# Designing a nanobody against a bacterial PARP-type domain

The target is a PARP-type domain-containing protein from a bacterium, possibly one domain of a longer chain.

Target sequence: MALFFSGKTTCPLCGKMIEEGDAMVAFSAFLRSEHRLGRFSDAAFHESCFRASPEGAEAEALYAEWNAIWDARPRGVPWAEAEAWGKKANALFDEIAERADLPKPRTSDL

The site joins several surfaces. Helices supply the aromatics W66, W70, W79, W85 and F93, along with N90 and the acidic D94. A loop runs from S28 to E34 and includes the basic R32. A strand offers the acidic D42, and the chain's first residues, M1 to L3, lie at the edge.

The binder is a nanobody, numbered sequentially along the chain shown. It meets the target with its three variable loops (CDR1, CDR2 and CDR3) and part of its framework, where F37, E44, R45 and W111 gather around the target's W79.

Starting design: QVQLVESGGGLVQAGDSLRLSCAASGLTAGRNAMGWFRQAPGREREFVASITWSGSTDYGTDSVKGRFAISRDNAKNTMYLQMNSLKPEDTAVYYCAASDYSGFPYSAKYWGQGTQVTVSS

In silico complex, binder last:
């Protein structure tokens, strides 16, 4: 997980520095930069700026799905097992991101 | 297209230092995690070290921690591994790897061709 430091990180939503004591919301790299929510990936924000953003709640829900997959990782296993899990996890990460990057299907298409 | 190119391998004596480089291209936004693995003949590939775009580091075993130091230069899309106090058991092919997401080493997806490091006694 990326480390973000007060006094060294600028909030992308307001352009101002995140000062010591500021409430902060931070995201690891969970989306590719070209994703429609990509601005929330690998970034830190003032909590107030984040909560006011139009797509912040959607990004947060998607990050929770991403973390649920990550938290299921096998620890203390041989590399071959970790690699096999990682390939499955990367596919799940892609699927979640692609689902969120597509228009919702119409009911008539079901 | 993601490409990772390692350099800096070679033949050295025990106790020597060596610095590996990995030049990356095609990484989207330049914010991917990167890392080093190694594989000795007849052995399983081993995680050595990783570094996030923001500079957070992780090391695979206590035997390399304190002797090896990973770093990156985000402006050049280049990652480094400084290897000090080299031992014959460090002999391996060293691979650069990168991921689309956080979650290294599990998320490693892109791989370089590897560079040989040989440490003689």
């Amino acid at each position: 997980m990326a480390l973000f430091f007060s006094g060294k990180t600028t909030c992308p939503l307001c352009g101002k520095m995140i000062e010591e004591g500021d409430a902060m919301v931070a995201f690891s790299a969970f989306l590719r930069s070209e994703h429609r929510l990509g601005r929330f990936s690998d970034a830190a924000f003032h909590e107030s700026c984040f909560r006011a953003s139009p797509e912040g709640a959607e990004a947060e829900a998607l990050y929770a799905e991403w973390n649920a997959i990550w938290d299921a990782r096998p620890r203390g296993v041989p590399w071959a097992e970790a690699e096999a899990w990682g390939k499955k996890a990367n596919a799940l990460f892609d699927e979640i991101a692609e689902r969120a990057d597509l228009p919702k299907p119409r009911t008539s298409d079901l | 297209q993601v490409q990772l190119v390692e350099s800096g391998g070679g033949l050295v004596q025990a106790g020597d230092s060596l610095r590996l480089s990995c030049a990356a291209s095609g990484l989207t936004a330049g914010r991917n995690a990167m890392g080093w693995f190694r594989q000795a003949p007849g052995r399983e590939r081993e995680f050595v070290a990783s570094i996030t775009w923001s500079g957070s580091t992780d090391y695979g075993t206590d035997s390399v921690k304190g002797r090896f130091a990973i770093s990156r230069d985000n402006a050049k899309n280049t990652m480094y591994l400084q290897m000090n106090s080299l031992k014959p058991e460090d002999t391996a092919v060293y691979y650069c790897a990168a991921s689309d997401y956080s979650g290294f080493p599990y998320s490693a997806k892109y791989w370089g061709q590897g560079t040989q490091v040989t440490v003689s006694s």

Both the structures and the outcomes here are computed; nothing has been measured in a laboratory. Each step changes the working design, the best so far, and its mutations are kept only if the prediction improves.

## Step 1: Y106F

What happens when Y106, in CDR3, loses only its hydroxyl group? Predicted affinity falls sharply, and Y106 stays. In the working design, this tyrosine packs against the target's W70, R73, P74, A82 and W85, and its side chain hydrogen-bonds to the backbone of P74. The mutant has no reliably modelled pose, so its contacts can't be compared. Phenylalanine is still aromatic but cannot make that hydrogen bond, which may be the cost.

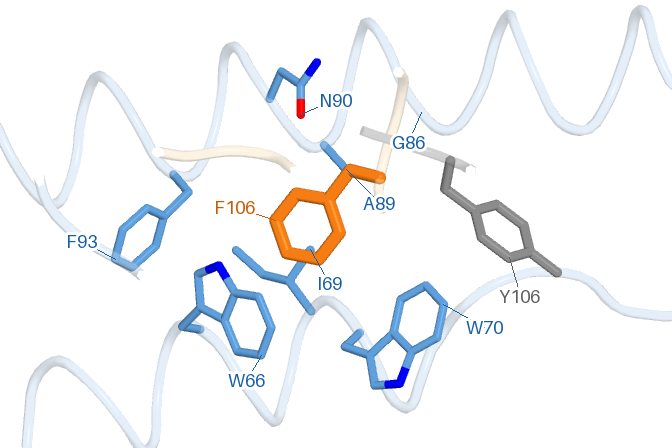
Y106F near target residues W66, W70, N90 and F93, with the old side chain in gray, the new one in orange and the target in blue. These views use one predicted model apiece and draw its polar contacts as dashes; the description keeps to bonds found in a majority of the models.

## Step 2: Y101F, G103S and S107F

Can CDR3 take three mutations at once? The combination is far inferior by the score, so none is kept. Y101 had packed on the target's F30, L31, W66 and F93 while hydrogen-bonding to D94. G103 only grazed W66 and W70, and the backbone of S107 hydrogen-bonded to N90. The model gives no trustworthy placement for the mutant. Losing the tyrosine's hydroxyl may hurt, but the three changes cannot be separated.

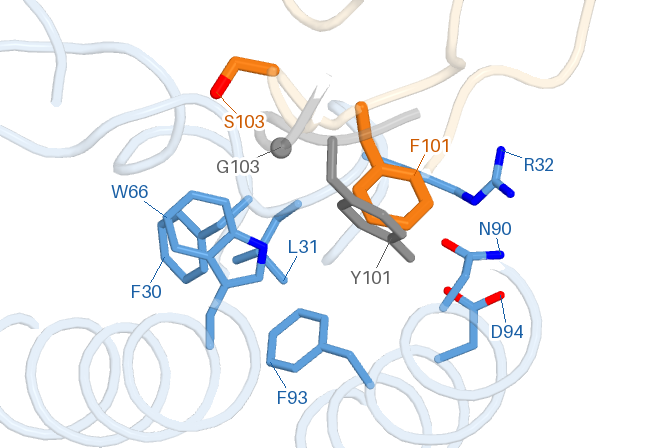
Y101F and G103S beside target residues F30, L31, W66, F93 and D94.

## Step 3: T52S

Does trimming one methyl group from T52, in CDR2, matter? Predicted affinity is essentially unchanged, and the working design keeps its threonine. T52 made only slight contact with the target's M1, and serine makes no steady contact at all. With so little at stake here, a flat result is unsurprising.

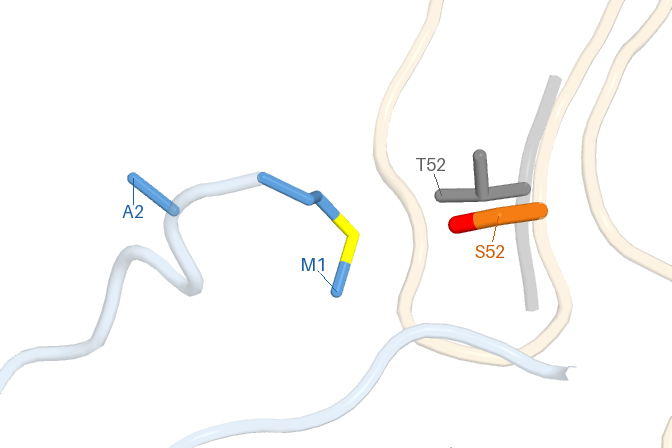
T52S near target residues M1 and A2.

## Step 4: R31N, W53R and D100Y

What if all three CDR loops change together, one residue in each? Predicted affinity rises, and all three mutations enter the working design. R31 gives up its packing on the target's D42 and its hydrogen bond to that residue's backbone. In exchange, the backbone of R53 hydrogen-bonds to D42, and the unchanged T52 gains a hydrogen bond there too. At position 100, a salt bridge with R32 gives way to tyrosine packing on it. Removing D100 also removes a negative charge close to the target's acidic D94, which may help, though the gain belongs to the trio.

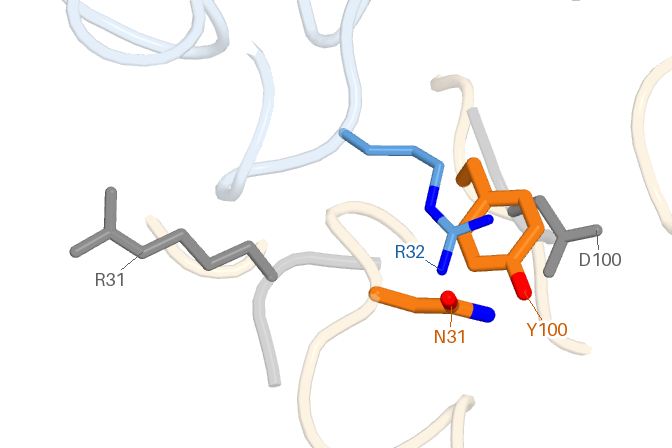
R31N and D100Y around target residue R32, with the old binder laid onto the new pose.

## Step 5: L27D

Is there anything to gain from replacing L27, in CDR1, with an acidic residue? Yes: the mutant is superior by the score, and D27 joins the working design. Neither leucine nor aspartate makes steady contact with the target. The one recorded change is elsewhere, where Y101 packs on L31 again. That is thin evidence, and the contacts do not really explain the improvement.

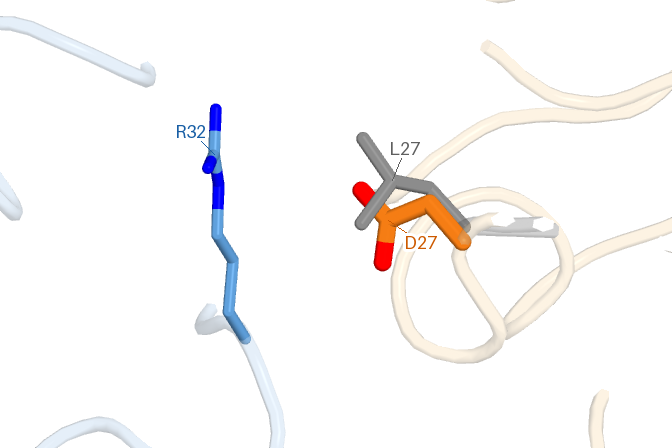
L27D with the nearby target residue R32.

## Step 6: S54K, Y101M and S102H

How does the working design respond to a longer, charged residue in CDR2 and two new side chains in CDR3? Predicted affinity drops steeply, and all three are discarded. K54 still reaches D42, but the backbone of R53 loses its hydrogen bond there. H102 keeps its backbone pairing with the target's A29 and finds a new partner in S28. M101 holds F30 and F93 but loses L31 and D94. Methionine cannot replace tyrosine's hydrogen bond to D94, a plausible part of the loss, though not an isolated one.

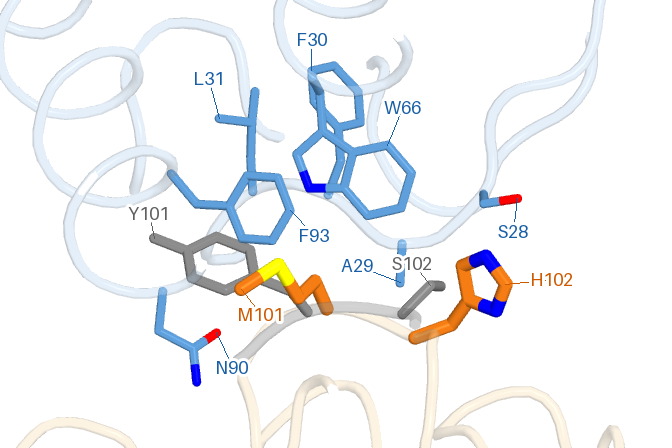
Y101M and S102H among target residues S28, A29, F30, W66 and F93.

## Step 7: S54Y

Would a large aromatic serve better than the small S54 in CDR2? By the score it is much inferior, so serine remains. S54 hydrogen-bonds to the target's D42 through both backbone and side chain, and packs on it as well. Y54 keeps only the packing. A new hydrogen bond from the binder's N32 to the backbone of L31 does not make up the difference. Tyrosine's bulk probably disturbs a close fit that serine allows.

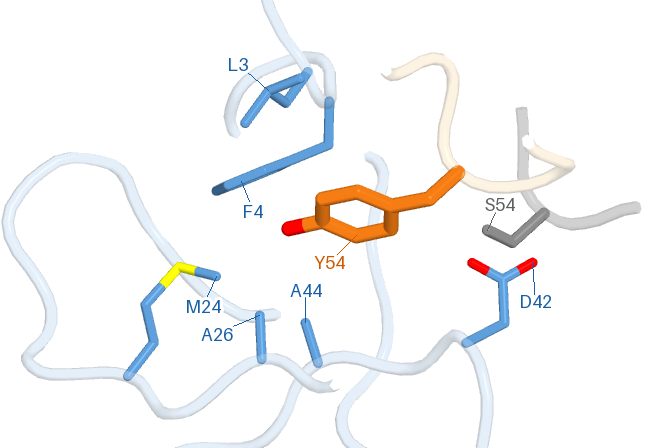
S54Y near target residues L3, M24, D42 and A44.

## Step 8: G103Y

Can a tyrosine at G103, in CDR3, make use of the tryptophans nearby? Predicted affinity falls, and glycine stays. The new side chain does find partners, packing on the target's W66 and W70 and hydrogen-bonding to N67. Meanwhile, S54 stops packing on D42, Y101 loses L31, and K109 comes close to the like-charged R32. Fitting so large a group here seems to cost more than its own contacts return.

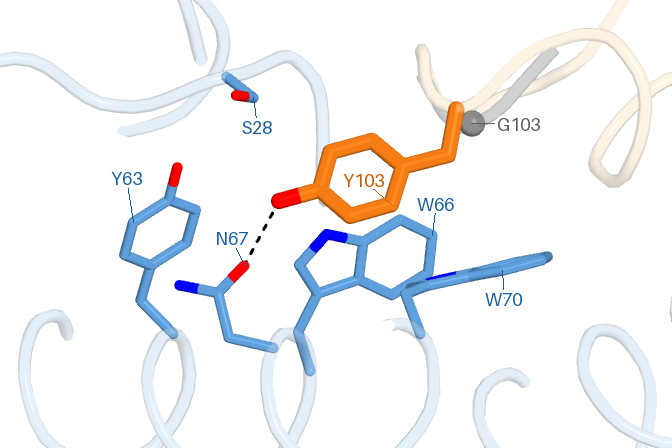
G103Y reaching target residues W66, N67 and W70.

## Step 9: S107Q

Is a longer polar side chain welcome at S107, near the end of CDR3? The prediction says no: Q107 is inferior by the score and is not adopted. On paper it looks richer, keeping the backbone hydrogen bond to the target's N90, adding one from the side chain and packing on F93. The listed contacts therefore don't account for the loss; the greater size and flexibility of glutamine may carry a cost they miss.

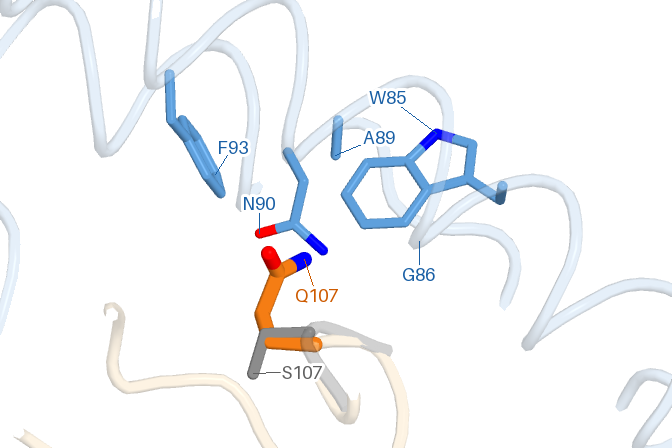
S107Q beside target residues N90 and F93.

## Step 10: R53G, Y101S and F104G

What remains if three side chains are cut back, one in CDR2 and two in CDR3? Very little, with predicted affinity far lower and the working design unchanged. Y101 had packed on F30, L31, F93 and D94, R53 had offered its backbone to D42, and F104 only brushed W70. No dependable pose emerges for the mutant. Serine is too small to match tyrosine's packing, a likely contributor among three untested individually.

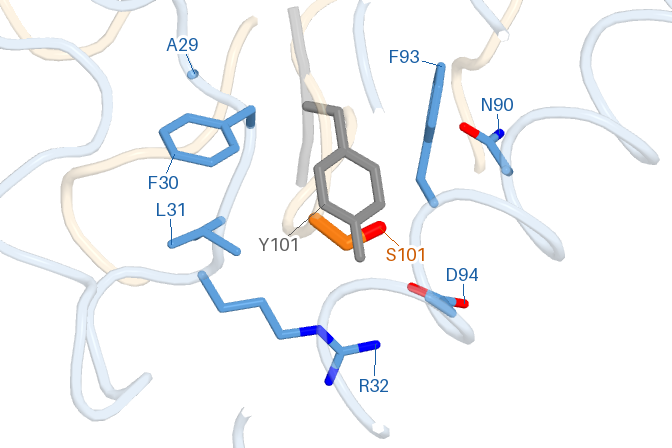
Y101S near target residues F30, L31, F93 and D94, with the variant laid onto the earlier design's pose.

## Step 11: S107R

Does a long, positively charged side chain do better at S107? It is far inferior by the score, so the serine is retained. R107 packs on the target's W66 and hydrogen-bonds to N90 through its side chain, but the backbone hydrogen bond to N90 is gone. E44 also stops packing on W79, and Y101 on D94. Arginine's size may push the loop away from its earlier fit.

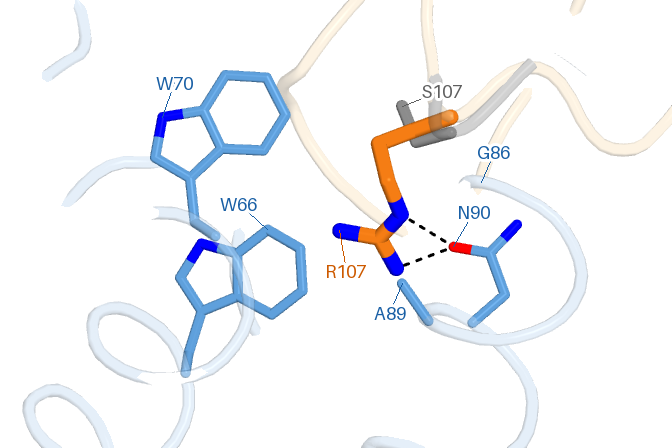
S107R near target residues W66, W70 and N90.

## Step 12: G103F

And a purely hydrophobic aromatic at G103? Predicted affinity falls heavily, leaving glycine in place. F103 packs on W66, I69, W70, A89, N90 and F93, an impressive list. Yet S102 loses both its packing on the target's A29 and its side-chain hydrogen bond to that residue's backbone. As with tyrosine, bulk at this position appears to disturb neighboring contacts.

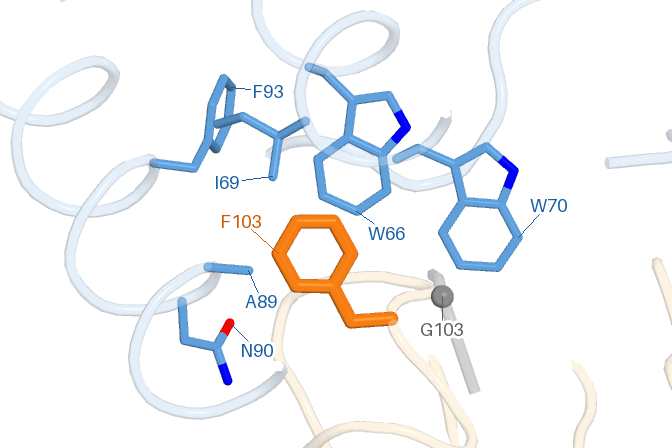
G103F among target residues W66, I69, W70 and F93.

## Step 13: S99A

Does the hydroxyl of S99, at the start of CDR3, do any work? Apparently not much: the prediction barely moves, and serine is kept. S99 touched the target's N90 only lightly, and A99 has no steady contact. Two hydrogen bonds appear in CDR1, from the backbone of the binder's own A29 to the target's S33 and from N32 to the backbone of L31, without a visible benefit.

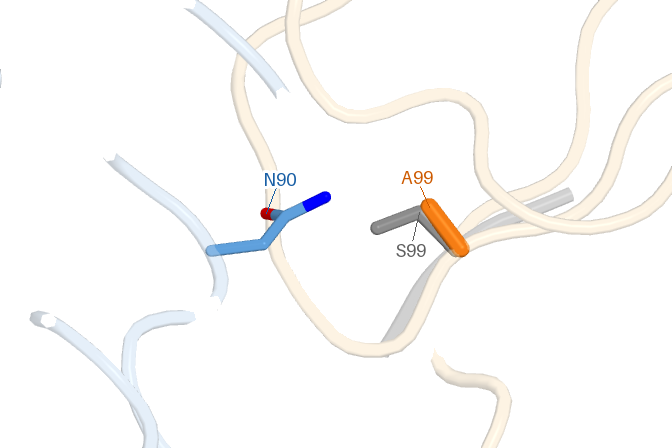
S99A near target residue N90.

## Step 14: N32T, Y100D and Y106T

Could smaller side chains at N32 and Y106 work alongside an acidic residue at position 100? Together they are much inferior by the score, and none is carried forward. D100 does form a salt bridge with the target's R32. T106, however, packs only on A82 and W85, losing W70, R73, P74 and the hydrogen bond to P74's backbone. Threonine is simply smaller than tyrosine, which probably accounts for some of the damage.

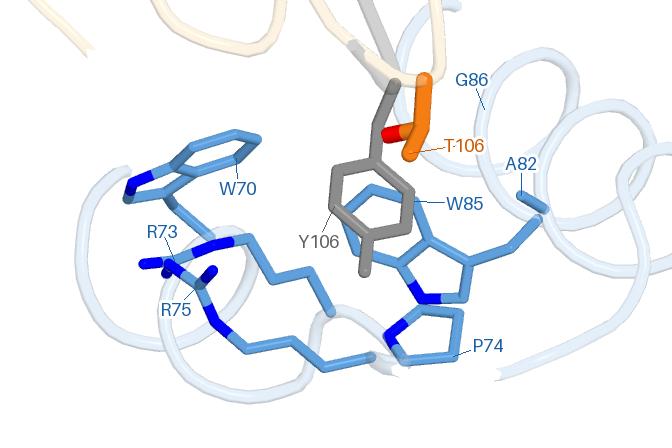
Y106T in the setting of target residues W70, R73, P74, A82 and W85.

## Step 15: S99I

If alanine is tolerated at S99, is a bulkier hydrophobic residue? Predicted affinity plunges, and S99 stays. The serine's light touch on N90 was never a major contact, and the mutant yields no reliable pose to examine. Since the small alanine made no real difference, isoleucine's size is the likelier problem.

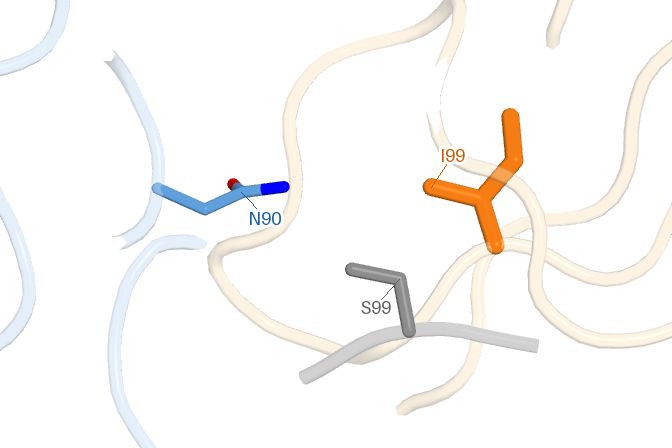
S99I near target residue N90.

## Step 16: Y100N, S102R and K109L

How do three changes spread along CDR3 fare? Badly, with a large predicted loss of affinity, and the working design stands. N100 no longer packs on the target's R32. R102 packs on W66 but gives up every contact S102 had with A29, including the paired backbones. K109 had only skimmed N90, and leucine makes no steady contact. The large, charged arginine may be a poor fit beside small A29, though its share is not isolated.

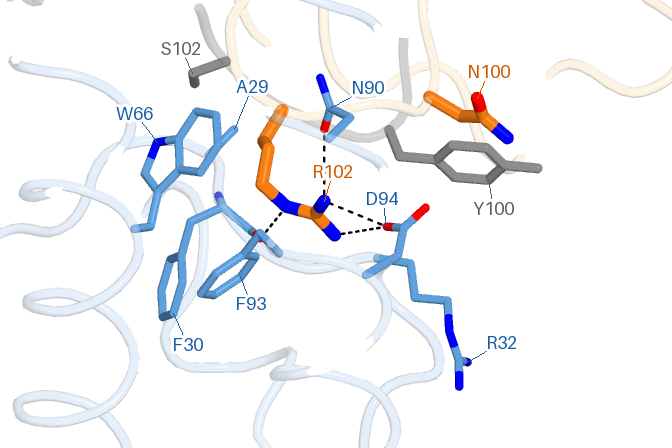
Y100N and S102R near target residues A29, R32 and W66.

## Step 17: G55E, S102Y and Y106F

Can Y106F succeed in the company of G55E, in CDR2, and S102Y? The trio is far inferior by the score, and the working design keeps its original residues. E55, like G55, makes no steady contact. Y102 retains the backbone pairing with A29 but loses the side-chain hydrogen bond. F106 preserves all of tyrosine's packing, missing only the hydrogen bond to P74's backbone. That missing bond fits the result of Y106F alone, although the other mutations may contribute.

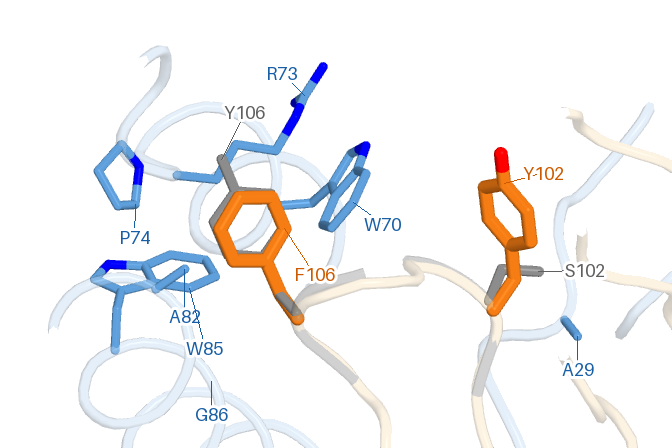
S102Y and Y106F near target residues A29, W70, P74 and W85.

## The overall best design

The best design is the one reached at step 5. It carries R31N, W53R, D100Y and L27D, and is predicted to be superior to the start.

Final design: QVQLVESGGGLVQAGDSLRLSCAASGDTAGNNAMGWFRQAPGREREFVASITRSGSTDYGTDSVKGRFAISRDNAKNTMYLQMNSLKPEDTAVYYCAASYYSGFPYSAKYWGQGTQVTVSS

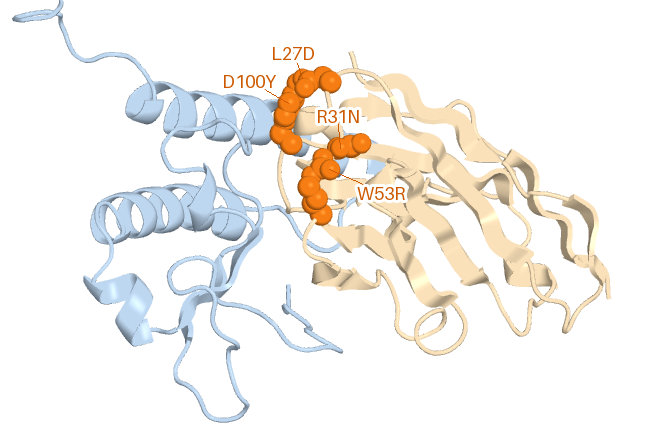
The whole final complex, with the target in pale blue, the binder in pale orange and the changed side chains as orange spheres.

## What this target wants from a binder

The predictions favor a CDR3 with aromatics at its two anchor points. Position 106 wants a tyrosine, which can both pack among W70, P74 and W85 and hydrogen-bond to P74's backbone; phenylalanine fails even alone. Y101 bridges the F30, L31 and F93 surface and acidic D94. Its replacements all fared badly, but only in combinations, so its importance is likely rather than shown.

Between and around these anchors, small residues are favored. G103 should not become tyrosine or phenylalanine, S107 should not become glutamine or arginine, and S99 accepts alanine but not isoleucine. S102 sits neatly against A29, and larger replacements accompanied losses, again only in combinations.

In CDR2, the aim is to satisfy D42 with hydrogen bonds from compact residues. S54 does this well and tyrosine does not, while T52 tolerates serine, at least in the starting design. Tyrosine at position 100 suits R32 within the successful trio, but its own contribution is unproven. D27 helps for reasons the contacts do not reveal. The framework cluster around W79 was never mutated, so keeping it is prudent rather than tested.

The broadest caution is against counting contacts: several bulky side chains gained partners here and still lost predicted affinity.